# Mutations in a minibinder designed against SsrA-binding protein

The target is SsrA-binding protein, which works with tmRNA to rescue stalled bacterial ribosomes. The site combines a largely nonpolar patch of strands and loops with neighbouring helices that carry basic side chains. All structures and binding effects described here are predicted by computation, not measured.

Target sequence: MAKKKDSNALAQNRKASFDYAIEDTIEAGMVLTGTEIKSVRQSKINIADAYVRFDGGEATLHNCHISPFEQGNRFNHDPLRVRKLLLHKKQINQLIGASGRDGYTIIPLKVYIKNGFAKCLLGVGKGKKKYDKREDLKKKDAKRDVDRAMRDRQKY

Starting binder, 87 residues: ESEEERERRERIEELADRFVAALQKAVEEGGYESLEHALEIYQELFFQADSPEEARDIRRRLREKLPDSPEVDQYLDLLDEILGLAQ

Structure prediction before any mutation:
């Protein structure tokens, strides 16, 4: 098994892979204030409940918590400030189109710094069906019942 | 040159002009809010760069567009330091 290296991720949505099948990813820029950049470098960022909106041809990241920078004083940021995501026009159109498909959503997957600039990896994900899991359990139970009945007949 | 590459290059020129204006305003006013606006545009501008070589070219062109003054140099160095680009 290949060793997974994820040393540049400063925040990760670990639950996304349980809730969604991720079919495609797009790297967005993320516009931060000076104090936010410093806090993000310290991994003081949480994207577990973050989401993306598309308004007026722009993408924004909501509910992304970045802790205040301790030495920021009166120039510090609002921890839940709405942040601009940087994407090319073609990428915005691609994401809007993808999010319009039934069962699909755009999920922030991770945040990292690349060449001094903050990036947010966005995933195109489809929600996993609970019905398919329930049907698999019913099939296993039914098979178990048949196996038991066959075994009982063999005793006699 | 593809239409997408032309649009990107035009966007770079637009952002560069906006950055120059914002940085000069920050130098004139001395306010932290004006510097934060310049930082915002700086991040948008360098998002457009496709390579380290293009990023260096953008930096050179910004220097050519800005007045040759210690205050401008100081503010540019500060932005690079915030972003972790300074030595």
């Amino acid at each position: 098994m290949a060793k997974k290296k994820d040393s540049n991720a400063l925040a990760q949505n670990r639950k996304a892979s349980f809730d969604y099948a991720i079919e495609d990813t797009i790297e967005a820029g993320m516009v931060l204030t000076g104090t936010e950049i410093k806090s993000v470098r310290q991994s003081k960022i949480n994207i577990a409940d973050a989401y993306v909106r598309f308004d007026g041809g722009e993408a924004t990241l909501h509910n992304c918590h970045i802790s205040p920078f301790e030495q920021g004083n009166r120039f510090n940021h609002d921890p839940l400030r709405v942040r601009k995501l940087l994407l090319h026009k073609k990428q915005i159109n691609q994401l809007i189109g993808a999010s319009g498909r039934d069962g699909y959503t755009i999920i922030p997957l991770k945040v990292y710094i690349k060449n001094g600039f903050a990036k947010c990896l966005l995933g195109v994900g489809k929600g996993k069906k609970k019905y398919d899991k329930r049907e698999d359990l019913k099939k296993k139970d039914a098979k178990r019942d048949v196996d038991r009945a066959m075994r009982d007949r063999q005793k006699y | 040159e593809s239409e997408e590459e032309r649009e990107r290059r035009e966007r770079i020129e637009e952002l560069a002009d906006r950055f120059v204006a914002a940085l000069q305003k920050a130098v004139e006013e001395g306010g932290y809010e004006s510097l934060e606006h310049a930082l915002e545009i700086y991040q948008e501008l360098f998002f457009q760069a496709d390579s380290p070589e293009e990023a260096r070219d953008i930096r050179r062109r910004l220097r050519e567009k800005l007045p040759d003054s210690p205050e401008v140099d100081q503010y540019l160095d500060l932005l690079d330091e915030i972003l972790g680009l300074a030595q």

The binder meets the site mainly through helices 2 and 4. Each round mutates the parent, the best design so far, and is compared with it.

## Helix 2 and the target's strands

In round 1, the predicted affinity with Phe47→His falls far below the parent's. Phe47, on helix 2, lies against target Gly29, Leu86, Leu87 and His88, whereas the histidine variant cannot be placed reliably on the target. A smaller, more polar ring probably suits this mostly nonpolar surface poorly.

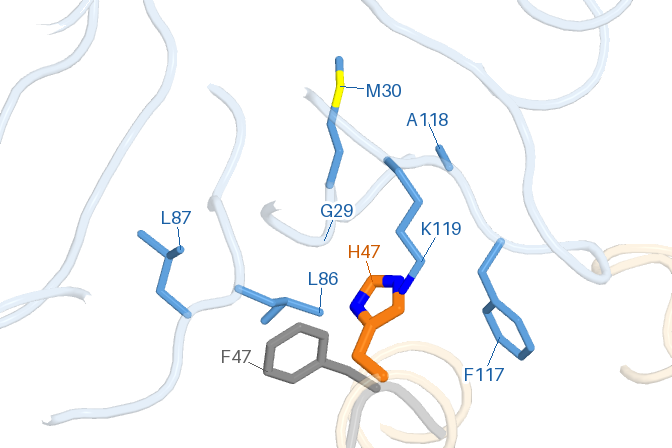
Phe47→His overlaid on the parent's pose, with the old side chain gray, the new one orange and target residues, including Gly29, Leu86 and Leu87, blue. Dashes in these pictures mark polar contacts in a single prediction; only those that persist from model to model count as bonds in the text.

In round 2, Phe46→Met yields a binder predicted to be about equivalent to the parent, which is kept. Both side chains rest on target Phe117 from helix 2, suggesting that a flexible nonpolar chain can stand in for the ring.

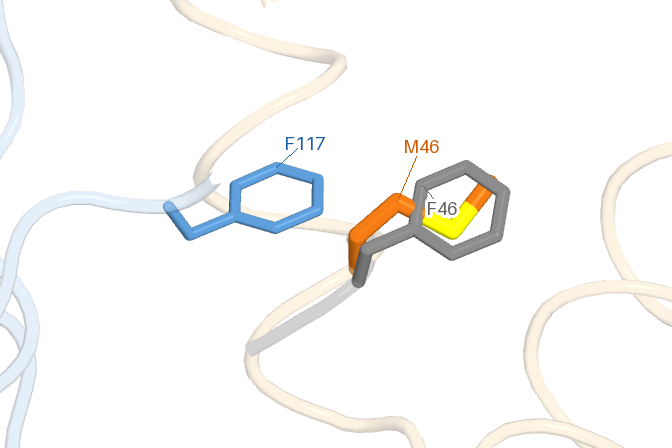
Phe46→Met beside target Phe117.

Round 3 pairs Phe47→Gln with Leu85→Ile and is predicted to weaken binding greatly. In the parent, Phe47 covers the patch around target Leu86, and the binder's loop residue Leu85 touches target Phe117. The variant has no dependable binding mode. A polar amide replacing the ring is a plausible cause, though neither mutation is tested alone.

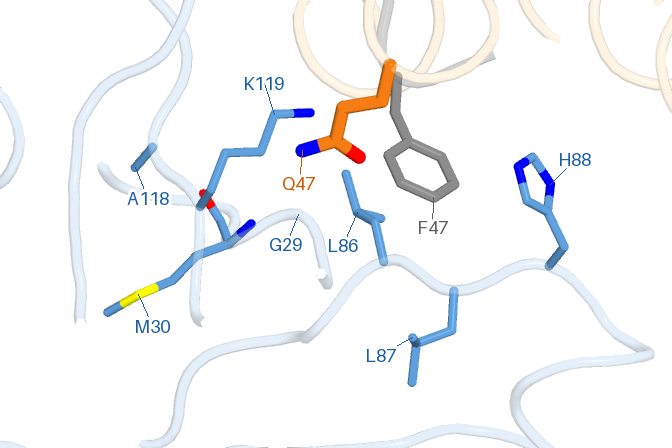
Phe47→Gln overlaid on the parent's pose, near target Gly29, Leu86 and His88.

In round 4, the computed affinity conferred by Glu44→Arg and Asp57→Glu exceeds the parent's, and this variant becomes the parent. Position 44, on helix 2, still touches target Leu86 but trades a salt bridge with target Lys84 for a like charge beside it. Meanwhile, binder Glu40 forms its own salt bridge with Lys84, and binder Leu39 gains contact with target Ile37. These gains may outweigh the repulsion. Position 57, on helix 3, has no lasting target contact in either form, but its contribution cannot be separated.

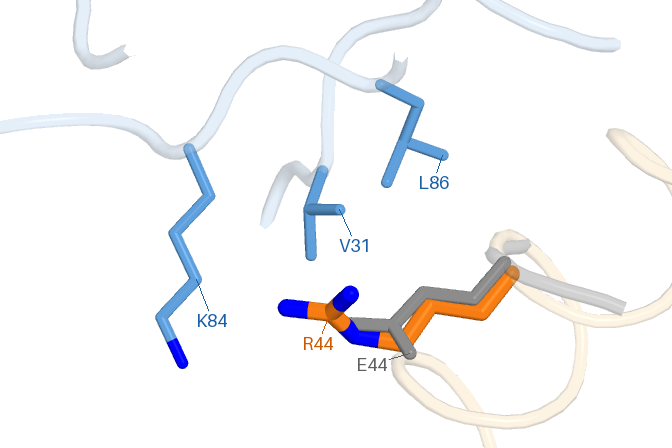
Glu44→Arg with target Val31, Lys84 and Leu86.

## Charged positions on helices 1 and 2

Glu28→Arg, applied in round 5, yields a binder expected to roughly match the parent and is not retained. Neither residue makes a persistent target contact from this helix 1 position, which may explain why reversing the charge matters little.

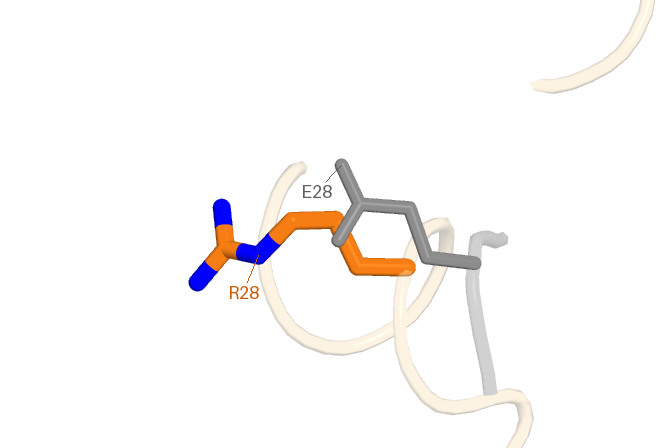
Glu28→Arg, with no target residue near enough to show.

In round 6, Arg44→Asp is predicted to weaken binding, so arginine stays. Aspartate restores a salt bridge to target Lys84 and still touches Leu86, but binder Glu40 loses its bridge to that lysine, and binder Leu39 loses target Ile37. Together with round 4, this suggests that the surrounding contacts matter more than a direct charge pair at position 44.

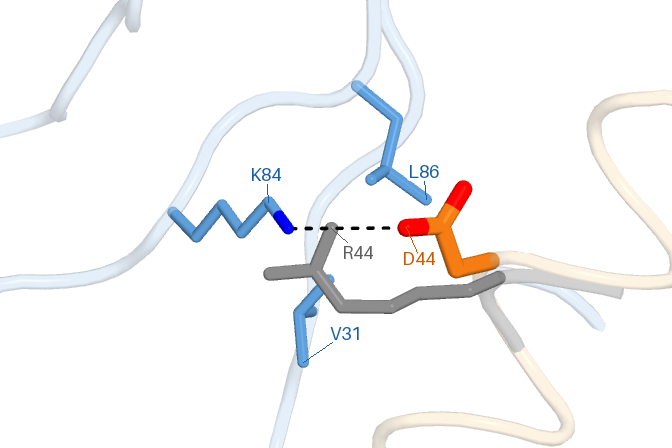
Arg44→Asp with target Val31, Lys84 and Leu86.

## Helix 4, the terminal loop and helix 2

In round 7, the modelled affinity with Ile82→Leu about equals the parent's, and isoleucine is kept. On helix 4, both residues sit against target Gly34 and Ile37 and form a backbone hydrogen bond to target Arg41. The similarly sized leucine also reaches target Lys38, with no evident benefit.

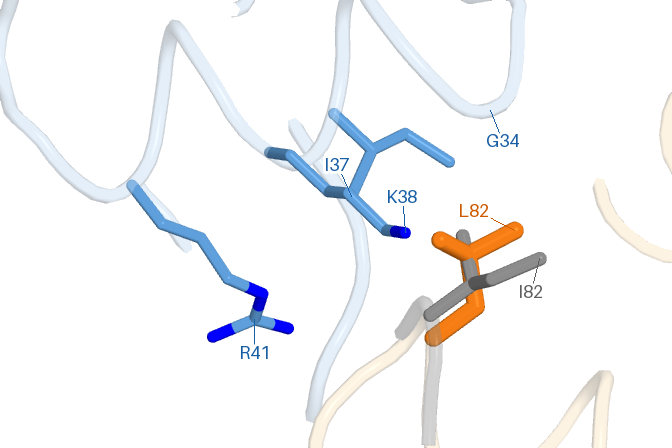
Ile82→Leu with target Gly34, Ile37, Lys38 and Arg41.

Phe47→Ile and Leu85→Phe, applied in round 8, yield a binder predicted to be much looser. In this parent, Leu85 touches target Gly116 and Phe47 covers its usual patch, but the variant's placement is too uncertain to assign contacts. If position 47 is responsible, nonpolar character alone is insufficient, perhaps because branched isoleucine lacks the ring's broad, flat face.

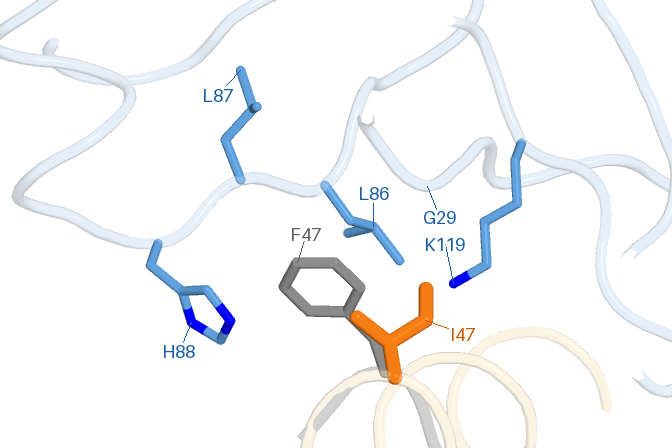
Phe47→Ile overlaid on the parent's pose, near target Gly29, Leu86 and His88.

In round 9, Phe47→Gln with Leu85→Phe is predicted to weaken binding sharply. No reliable complex emerges to show what becomes of the contacts around target Leu86 and Gly116. Glutamine at 47 fares badly with either replacement at 85, which points toward loss of the ring without excluding a cost in the loop.

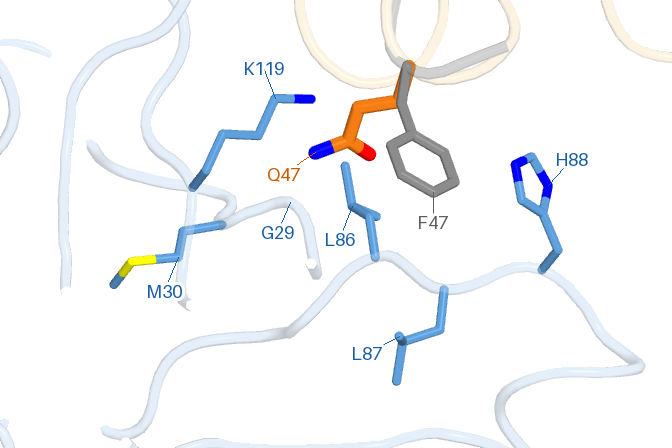
Phe47→Gln overlaid on the parent's pose, near target Met30, Leu86 and Leu87.

In round 10, the expected affinity with Arg44→Pro and Ile82→Val trails the parent's by a wide margin. The original residues touch target Leu86 and the Gly34–Ile37 surface, respectively, while the variant finds no convincing position. Proline lacks a backbone amide hydrogen and may distort helix 2, and the shorter valine may pack less fully. Either could contribute.

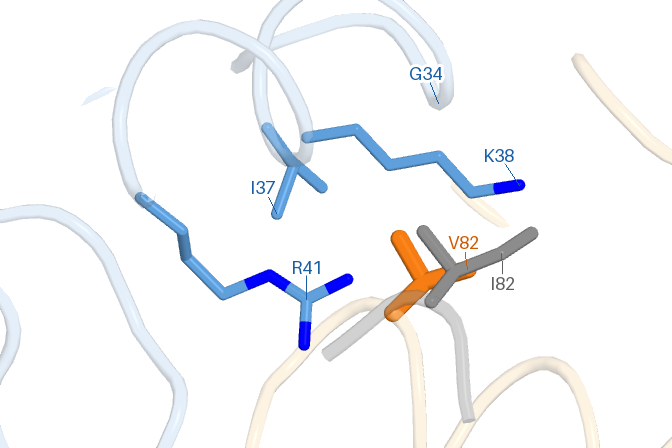
Ile82→Val overlaid on the parent's pose, near target Gly34, Ile37 and Arg41.

In round 11, Ile82→Tyr yields a looser binder in the prediction and is dropped. Tyrosine keeps target Gly34 and reaches Lys38, but loses both the Ile37 contact and the backbone hydrogen bond to Arg41. Since leucine preserves both, the bulky ring probably fits less well against this target helix.

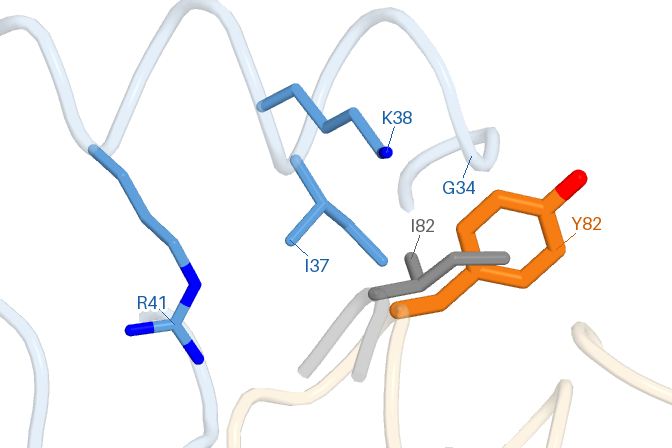
Ile82→Tyr with target Gly34, Ile37, Lys38 and Arg41.

In round 12, Phe47→Ser is computed to weaken binding severely, leaving the parent unchanged. The variant has no well-defined bound arrangement. Small, polar serine presumably cannot cover target Gly29, Leu86, Leu87 and His88 as phenylalanine does.

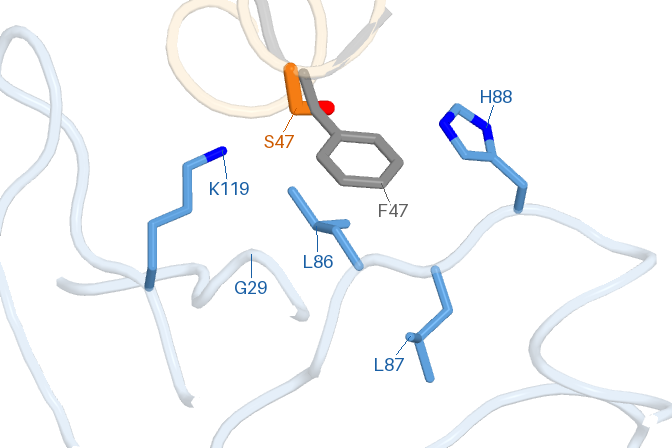
Phe47→Ser overlaid on the parent's pose, near target Gly29, Leu86 and His88.

## Helix 2 and the target's loops

In round 13, the predicted affinity conferred by Glu36→Asn exceeds the parent's, and the mutation is carried forward. Both residues, on helix 2, touch target Thr33 and hydrogen-bond to the backbone of target Gly34. A shorter, neutral amide may be easier to bury here, but the unchanged contacts do not explain the gain.

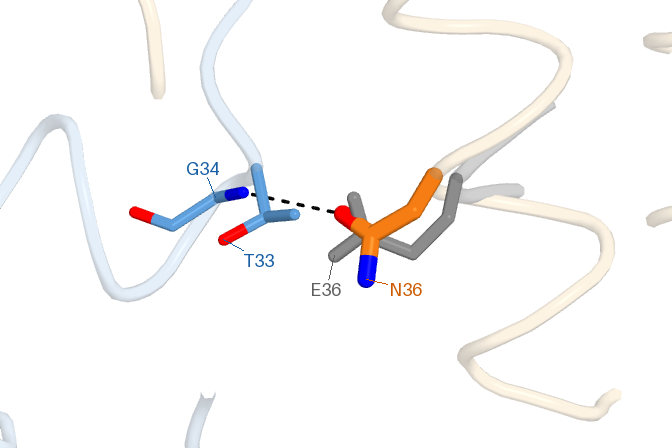
Glu36→Asn with target Thr33 and Gly34.

Tyr32→Glu and Asp80→Asn, applied in round 14, yield a binder modelled as comparable to the parent, and neither is kept. Position 32, on helix 2, still meets target Phe75, so that contact appears not to require a ring. Position 80, on helix 4, has no consistent target contact before or after.

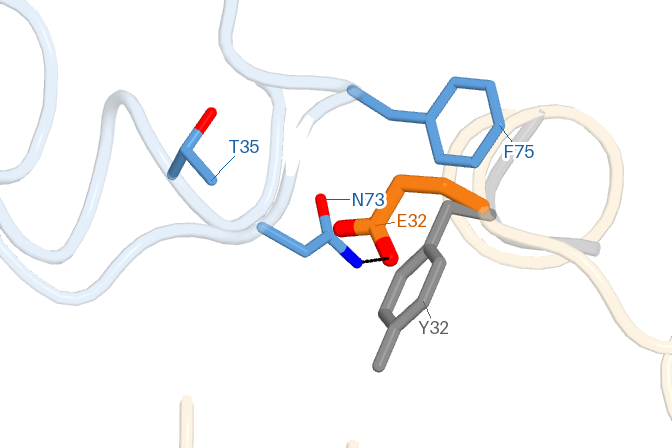
Tyr32→Glu with target Thr35, Asn73 and Phe75.

In round 15, Tyr32→Phe with Phe47→Ala is predicted to weaken binding greatly. The parent's rings meet target Phe75 and the Leu86 patch, respectively, but the variant cannot be positioned with confidence. Cutting Phe47 back to a methyl group is the likelier cause, since position 32 loses only a hydroxyl and accepts a larger change in round 14.

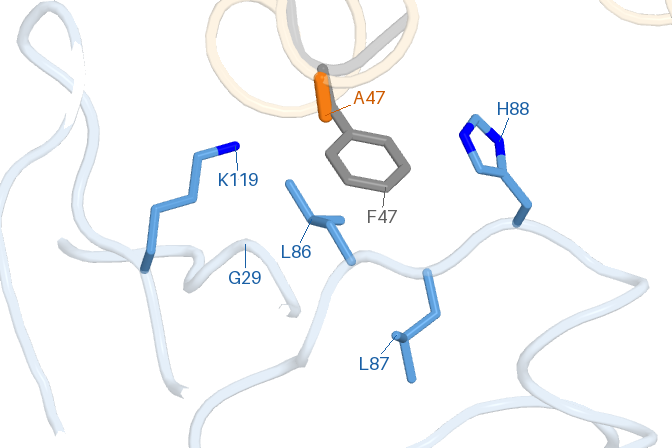
Phe47→Ala with target Gly29, Leu86, Leu87 and His88.

## Helix 4 at target Phe117

In round 16, the computed affinity with Leu83→Met trails the parent's, so leucine stays. Both residues contact target Phe117 and form a backbone hydrogen bond to target Arg41. The contacts leave the loss unexplained, although the more flexible methionine may cost more to hold in place.

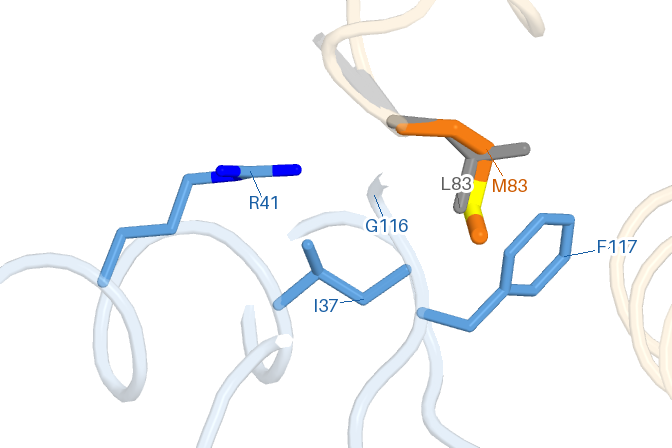
Leu83→Met with target Ile37, Arg41, Gly116 and Phe117.

## The whole interface

The best design is the round 13 variant, which carries Glu36→Asn, Glu44→Arg and Asp57→Glu. Its interface is confidently modelled, and its predicted binding is far better than that of the starting design.

Final sequence: ESEEERERRERIEELADRFVAALQKAVEEGGYESLNHALEIYQRLFFQADSPEEAREIRRRLREKLPDSPEVDQYLDLLDEILGLAQ

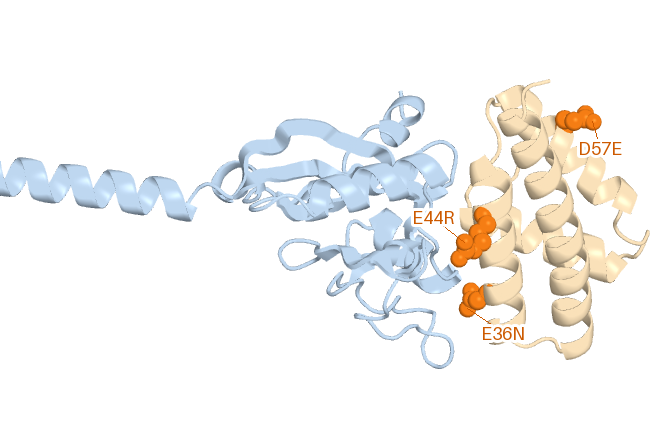
The final complex, with the target pale blue, the binder pale orange and side chains that differ from the start as orange spheres.

The predictions most clearly favor phenylalanine at binder position 47, against target Gly29 and Leu86 through His88. Every variant lacking it fares far worse, including the single mutations to histidine and serine. They also favor asparagine at 36 and arginine over an acidic residue at 44. In the final model, Arg44 forms a salt bridge with target Glu58, while binder Glu40 pairs with target Lys84. Binder Leu39 meets target Thr33 and Ile37, and binder Gln43 meets target Val31, Phe117 and the Leu32 backbone, though positions 39, 40 and 43 are never varied.

On helix 4, the predictions favor isoleucine or leucine at 82 and leucine at 83, both with backbone hydrogen bonds to target Arg41. Binder positions 28, 32, 46 and 80 each tolerate a substitution, while the preference at 85 remains unresolved. The changes to avoid are replacement of Phe47, tyrosine at 82, methionine at 83, aspartate at 44 and, probably, proline within helix 2.